The target is a BED-type domain-containing protein from Sulfodiicoccus acidiphilus, possibly a single domain of it.

Target sequence: MGSGIETMVEKLVVPTVKVACGFKVEDNELIALVGFAMAPTSREVLTKVSFWLFKINGSVLKCGICDRGPLTRKGLFLHLTRVHREEVKALVRDELTRELKKVAHAGKADLL

The starting design is a three-helix minibinder of 67 residues: QTIAELFRKNFKLFREIEDYASPEKFEEIKAMVREMKNRAKTPEDYIAFIEVLERILAEVKAEAAAQ

A model of the two together, with the target as the first chain:
């Protein structure tokens, strides 16, 4: 079980990149991936990580990690998922871990 | 350090700043970060960015401690 979080990280990579590229990830899609209970936490992860995955200068879209561009939205999607999959996973893992700690802490505070 | 490593450090610092900043202060910081991340290209840019975020983190920690 040392990688239960890794299963969720793997599930969230593509949705995170979709949001970064300006594509919509619907709540029903997220619930199907991670379950009803984890969908809100996962949405936070998507939003907070995606902010970092792109750059915009005027109308020019570029990769947030390596500055490759100009890219279309679909071009950025392919670039992030093919070239930077491991970097995206690392960011998703970092943020998911942070969000899960917040939930665990809030639960403990409520019980105390 | 690679650009990827420097990038991840900037990400982690920004996430930590949110832990200490008020929601209103964090939105101000986020607007500035958006401009800085959009401009960063070279390893030197990311290093300078880290220095800015470290200063901001120290400031918001000090402000939170004074509350």
């Amino acid at each position: 079980m040392g990688s239960g979080i890794e299963t969720m990280v793997e599930k969230l990579v593509v949705p995170t990149v979709k949001v970064a590229c300006g594509f919509k990830v619907e709540d029903n899609e997220l619930i199907a991936l991670v379950g009803f209970a984890m969908a809100p936490t996962s949405r936070e992860v998507l939003t907070k990580v995606s902010f970092w995955l792109f750059k915009i200068n005027g109308s020019v879209l570029k990769c947030g990690i390596c500055d490759r561009g100009p890219l279309t939205r679909k071009g950025l999607f392919l670039h992030l998922t093919r070239v930077h999959r491991e970097e995206v996973k690392a960011l998703v893992r970092d943020e998911l871990t942070r969000e899960l700690k917040k939930v665990a802490h809030a639960g403990k505070a409520d019980l105390l | 350090q690679t650009i990827a490593e420097l990038f991840r450090k900037n990400f982690k610092l920004f996430r930590e700043i949110e832990d200490y900043a008020s929601p209103e202060k964090f939105e101000e910081i986020k607007a500035m970060v958006r401009e800085m991340k959009n401009r960063a290209k070279t390893p030197e840019d990311y290093i300078a960015f880290i220095e800015v975020l470290e200063r901001i983190l120290a400031e918001v920690k000090a402000e939170a401690a004074a509350q």

The site centers on the target's exposed aromatics Phe51 and Trp52, flanked by a strand carrying Phe54 to Asn57 and a loop carrying Gly64. A nearby target helix offers hydrophobic Ala90 and Leu91, acidic Asp94 and Glu95, and basic Arg98 and Lys102, which form a positive patch with Lys48.

All structures and binding outcomes here come from prediction, and none has been measured. Swaps are always in the binder, and the partners a binder residue touches belong to the target.

## Variant 1: F11R and R34L

Phe11, on helix 1, lies against Val49, Trp52 and Leu91, while Arg34, on helix 2, rests on Phe51. Predicted binding moves sharply downward from the starting design, which remains the running best.

Arg11 forms salt bridges with Asp94 and Glu95 but gives up Val49, and Leu34 keeps Phe51. Adding a positive charge beside the binder's Arg15, near the target's basic patch, may be costly, though R34L could also be responsible.

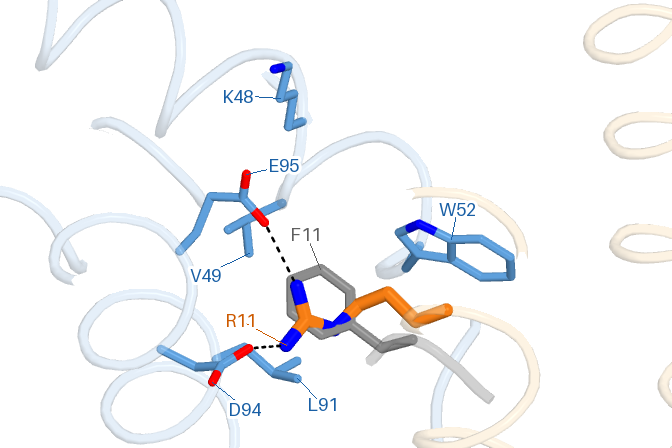
F11R among target Val49, Trp52, Leu91, Asp94 and Glu95, with the old side chain gray, the new one orange and target residues blue. Each close-up shows one of several predicted models, with close polar atoms joined by dashes; a bond that most other predictions lack is treated as absent in the text.

## Variant 2: R8M and N38M

Arg8, on helix 1, touches Ala90 and Leu91 and pairs with Asp94. Asn38, on helix 2, hydrogen-bonds to the backbone of Ile56. With these swaps, the binder is predicted to bind less tightly, and neither is kept.

Both methionines preserve packing, but the salt bridge and the Ile56 hydrogen bond disappear. Nonpolar contact seems an incomplete substitute at one or both positions.

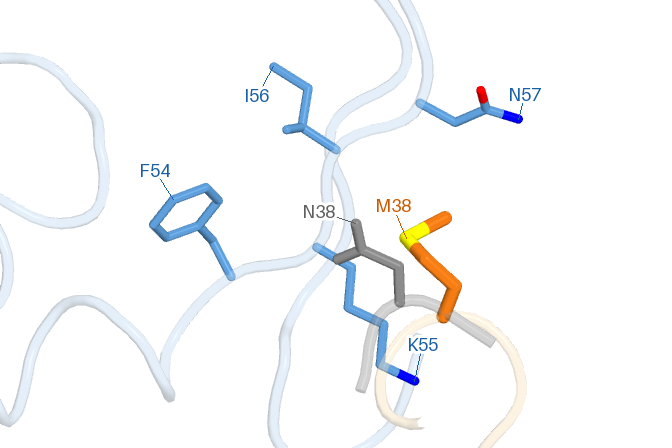
N38M beside target Phe54, Lys55, Ile56 and Asn57.

## Variant 3: F7V and K12N

On helix 1, Phe7 contacts Trp52, Gly64, Ile65 and Leu91, and Lys12 leans on Asp94. The variant's predicted affinity comes out ahead, making it the running best.

Val7 only grazes Trp52 and Gly64, while Asn12 hydrogen-bonds to Asp94. The binder's Asp19 also gains a salt bridge to Lys102. A smaller residue at position 7 may let the helix settle better, or the new hydrogen bond may supply the gain.

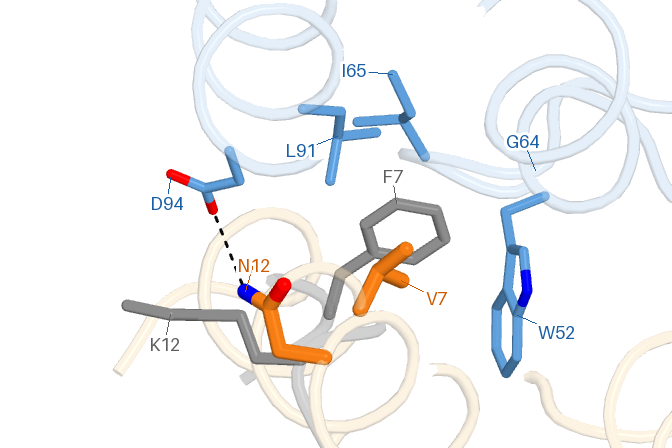
F7V and K12N with target Trp52, Gly64, Ile65, Leu91 and Asp94.

## Variant 4: F11R and D19E

Phe11 now touches Val49, Trp52, Leu91 and Glu95. Further along helix 1, Asp19 pairs with Arg98 and Lys102. In the model, this variant engages the target far less tightly than the running best does, and it is dropped.

Arg11 again reaches Asp94 and Glu95 but leaves Val49 and Leu91, and Glu19 holds only Arg98. Both variants with arginine at positions 11 and 15 have fared badly, which suggests crowded positive charge, although each has another swap.

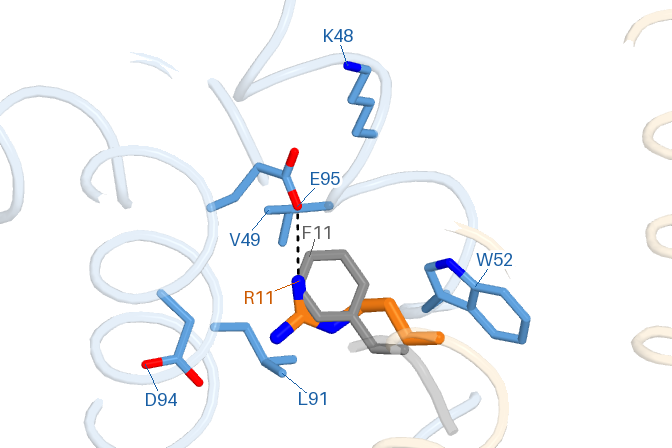
F11R with target Lys48, Val49, Trp52, Leu91, Asp94 and Glu95.

## Variant 5: E16W and K37W

Glu16, on helix 1, just brushes Arg98. Lys37, on helix 2, lies against Phe51 and Trp52 and hydrogen-bonds to the backbones of Phe51 and Phe54. The prediction is a much looser binder, so the running best stands.

Trp16 remains marginal. Trp37 shifts to Trp52 and Lys55, and the binder's Arg34 takes over the vacated backbone bonds. Lysine's slim chain and charged tip probably suit those carbonyls in a way a bulky ring cannot.

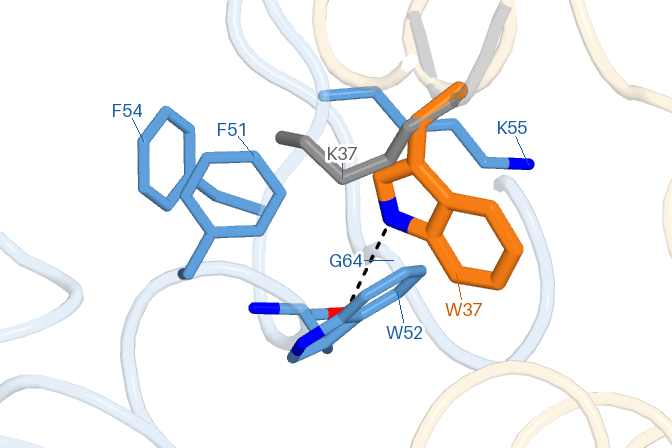
K37W with target Phe51, Trp52, Phe54, Lys55 and Gly64.

## Variant 6: R15K and F49Y

Arg15, on helix 1, pairs with Glu95 but sits close to the like charges of Lys48, Arg98 and Lys102. Phe49, on helix 3, touches Trp52. These swaps leave a far weaker predicted binder and are discarded.

The model cannot place this variant reliably, so no contacts explain the result. Chemically, lysine retains the awkward charge, and tyrosine adds a hydroxyl where the surroundings may be nonpolar.

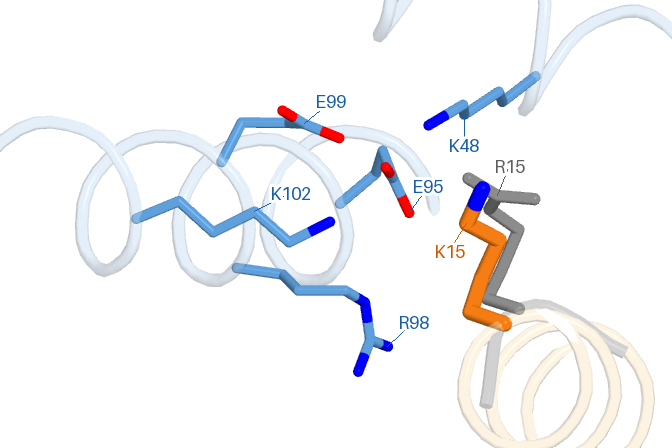
R15K with target Lys48, Glu95, Arg98, Glu99 and Lys102.

## Variant 7: F14S and K37R

Phe14, on helix 1, rests against Trp52, while Lys37 touches both aromatics and bonds to the backbones of Phe51 and Phe54. Predicted binding moves downward, and the running best is unchanged.

Ser14 still reaches Trp52, with less surface to offer. Arg37 keeps Phe51 but loses Trp52 and the Phe54 bond, suggesting that positive charge alone does not reproduce lysine's fit.

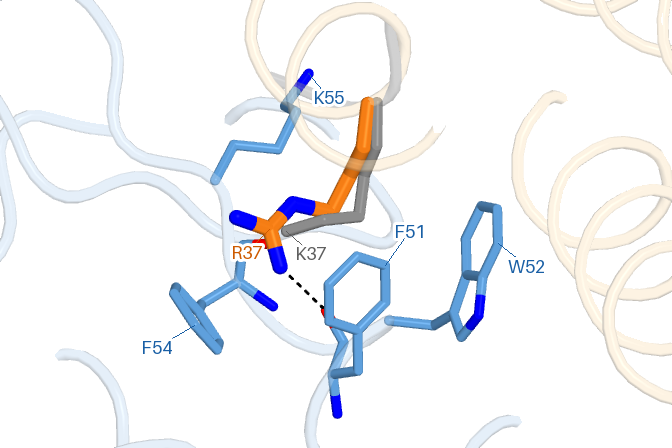
K37R with target Phe51, Trp52, Phe54 and Lys55.

## Variant 8: V7A and R8E

Val7 lightly touches Trp52 and Gly64, and Arg8 spans Ala90, Leu91 and Asp94. With these swaps, the binder appears in the prediction to bind much less tightly, so neither carries forward.

Its position on the target is too uncertain to read contacts from. Repulsion is a plausible cause, since an acid replaces the partner of Asp94, but trimming position 7 further may contribute.

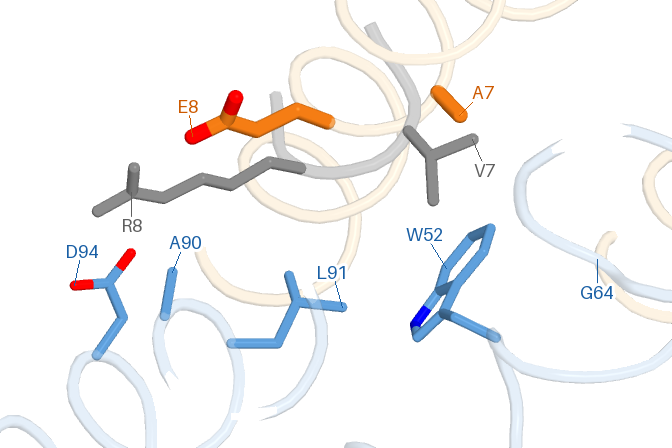
R8E and V7A with target Trp52, Gly64, Ala90, Leu91 and Asp94.

## Variant 9: K30R and A40R

Lys30, on helix 2, lies against Phe51. Ala40, in the following loop, makes a backbone hydrogen bond with Lys55. Computed affinity comes out far behind the running best, and the variant is set aside.

Arg30 hardly reaches Phe51, Arg40 keeps the backbone bond, and the binder's Asp19 loses Lys102. These modest changes do not readily explain so large a fall.

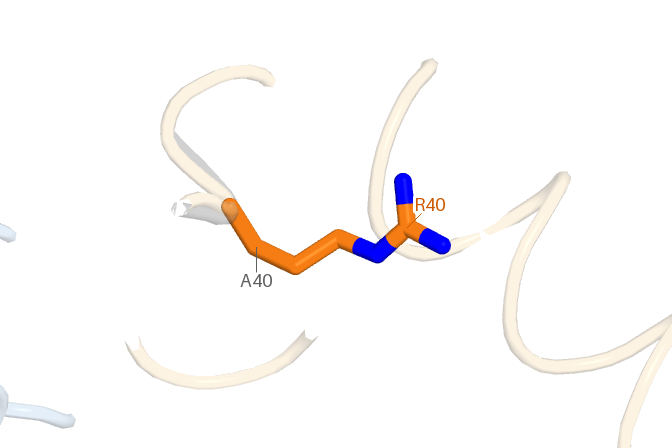
A40R, with no target residue close enough to be drawn.

## Variant 10: E16K and K37P

Glu16 sits at the fringe near Arg98, while Lys37 bonds to the target backbone at Phe51 and Phe54. The modelled binder engages the target far less tightly than the running best, which stays.

Lys16 finds no stable partner, and Pro37 only skims Trp52 and Lys55. Proline cannot donate the lost hydrogen bonds and may distort helix 2, where the binder's Val33 and Asn38 also lose packing.

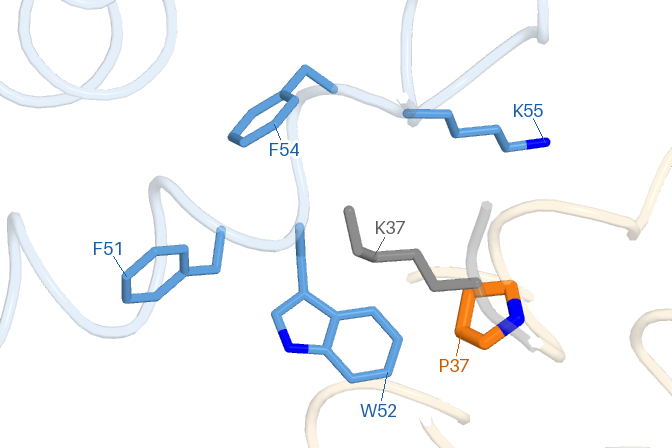
K37P with target Phe51, Trp52, Phe54 and Lys55.

## Variant 11: R8I and K37Y

Arg8 contacts Ala90, Leu91 and Asp94, and Lys37 contacts Phe51, Trp52 and Phe54. Binding is predicted to be much looser, and both swaps are dropped.

Ile8 retains only a faint touch on Leu91. Tyr37 bonds to the backbones of Trp52 and Gly64, leaving lysine's former bonds to the binder's Arg34. The new arrangement apparently does not make up for losing the Asp94 salt bridge, the lysine, or both.

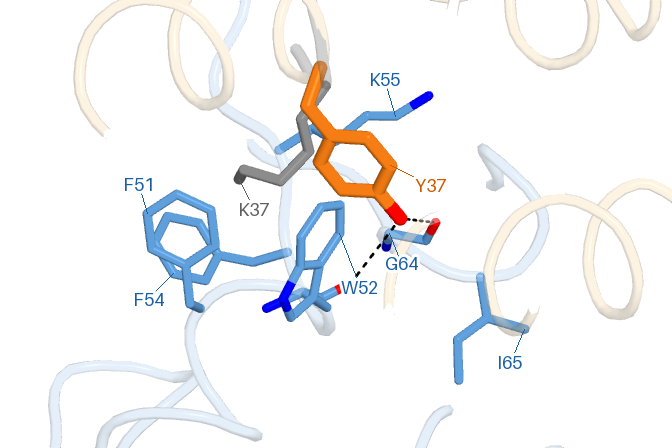
K37Y with target Phe51, Trp52, Phe54, Lys55, Gly64 and Ile65.

## Variant 12: K30Y and N38Q

Lys30 rests on Phe51, while Asn38 touches Lys55 and bonds to the Ile56 backbone. The swaps leave a weaker binder by prediction, so the running best holds.

Tyr30 keeps Phe51, though the binder's Val33 loses it. Gln38 preserves the hydrogen bond but slips off Lys55. The larger side chains may fit this edge less snugly.

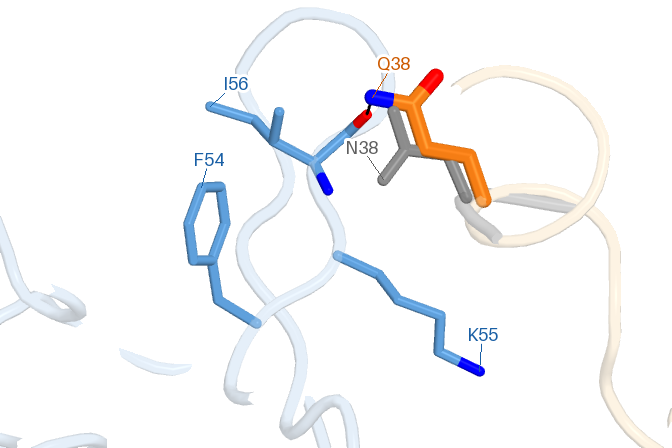
N38Q with target Phe54, Lys55 and Ile56.

## Variant 13: F11R and R15M

Phe11 lies against Val49, Trp52, Leu91 and Glu95. Arg15 pairs with Glu95 from beside the basic patch. Predicted binding moves upward, and this variant becomes the running best.

Arg11 touches Trp52 and takes over the Glu95 salt bridge. Met15 lies along Lys48 and Arg98 without repelling them, and the binder's Glu18 regains a salt bridge to Lys48. Since F11R fared badly in both variants retaining Arg15, the likely benefit is relocating the charge, though neither swap is tested alone.

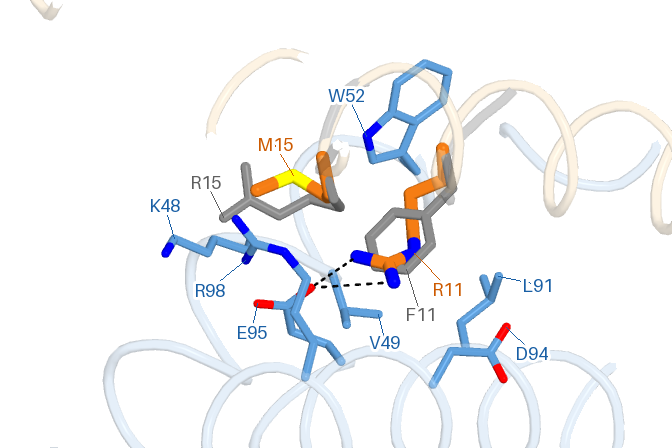
F11R and R15M with target Lys48, Trp52, Glu95 and Arg98.

## Variant 14: M15F and R34F

Met15 lies along Lys48 and Arg98, and Arg34 rests on Phe51. With phenylalanine at both positions, the binder is expected to bind far less tightly, and the variant is not kept.

Both rings keep the same partners, so the contacts leave the drop unexplained. Flexible chains may suit these surfaces better, and both variants with a hydrophobic residue at position 34 have fared badly.

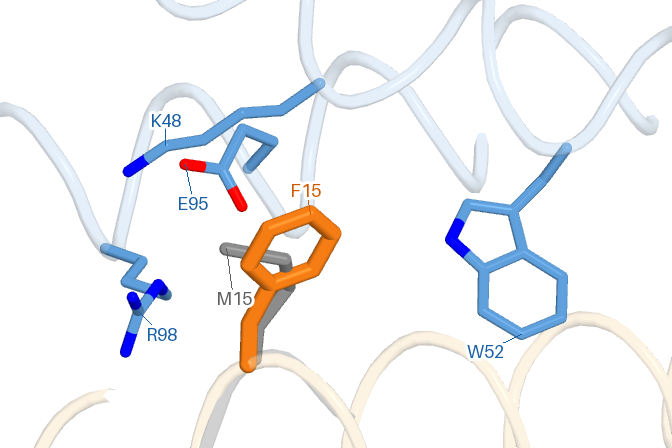
M15F with target Lys48, Trp52, Glu95 and Arg98.

## Variant 15: N10W and K37M

Asn10, on helix 1, touches Trp52, and Lys37 still bonds to the backbones of Phe51 and Phe54. Predicted affinity comes out far behind, leaving the running best in place.

Trp10 gains no new partner. Met37 touches Trp52 and Gly64, and the binder's Arg34 again inherits the backbone bonds. Methionine resembles lysine in shape, which points to the missing amino group, although the bulk of Trp10 may also hurt.

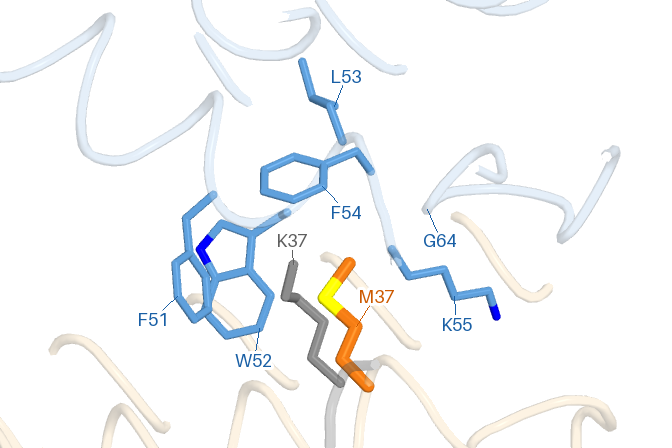
K37M with target Phe51, Trp52, Phe54, Lys55 and Gly64.

## Variant 16: R11H and Y46Q

Arg11 touches Trp52 and pairs with Glu95, while Tyr46, on helix 3, hydrogen-bonds to Lys55. The model has this binder engaging the target far less tightly than the running best, so it is dropped.

His11 hydrogen-bonds to Trp52 and Glu95 and reaches Lys48 and Leu91, but forms no salt bridge. Gln46 has no lasting target contact. Either loss could outweigh the added packing.

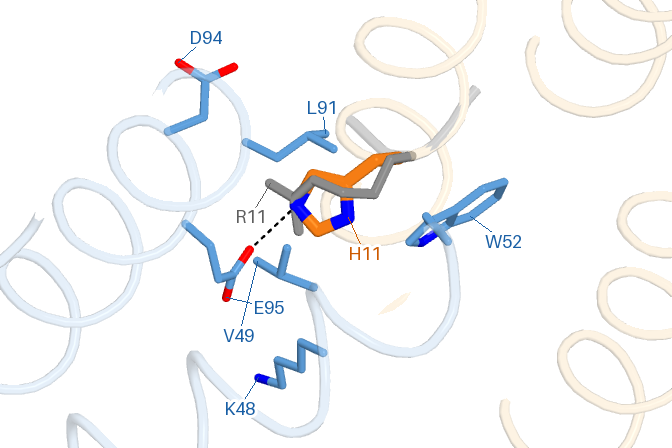
R11H with target Lys48, Trp52, Leu91 and Glu95.

## The resulting design

The best design overall is variant 13, carrying F7V, F11R, K12N and R15M. It is predicted to bind far better than the start, with a confidently modelled interface.

Final sequence: QTIAELVRKNRNLFMEIEDYASPEKFEEIKAMVREMKNRAKTPEDYIAFIEVLERILAEVKAEAAAQ

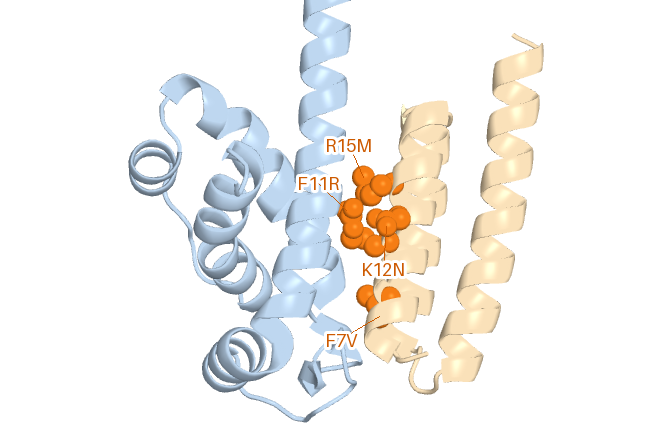
The whole final complex, with the target pale blue, the binder pale orange and side chains that differ from the start as orange spheres.

## What this target wants

The predictions favor a binder that surrounds the target's Trp52, here with Val7, Asn10, Arg11, Phe14, Val33 and Phe49, and covers Phe51 with Lys30 and Arg34. They favor lysine at binder position 37, bonded to the Phe51 and Phe54 backbones, as every variant replacing it falls behind. The binder's Asn38 and Tyr46 add hydrogen bonds along the target's strand.

On helix 1, the predictions favor matching charge locally: Arg8 and Asn12 toward target Asp94, Arg11 toward Glu95, and neutral, flexible Met15 with acidic Glu18 and Asp19 toward the basic patch. They disfavor arginine at both 11 and 15, an acid or a hydrophobe at 8, hydrophobes at 34, and rings or proline at 37. Because every swap comes with a partner, these preferences remain inferences about individual positions.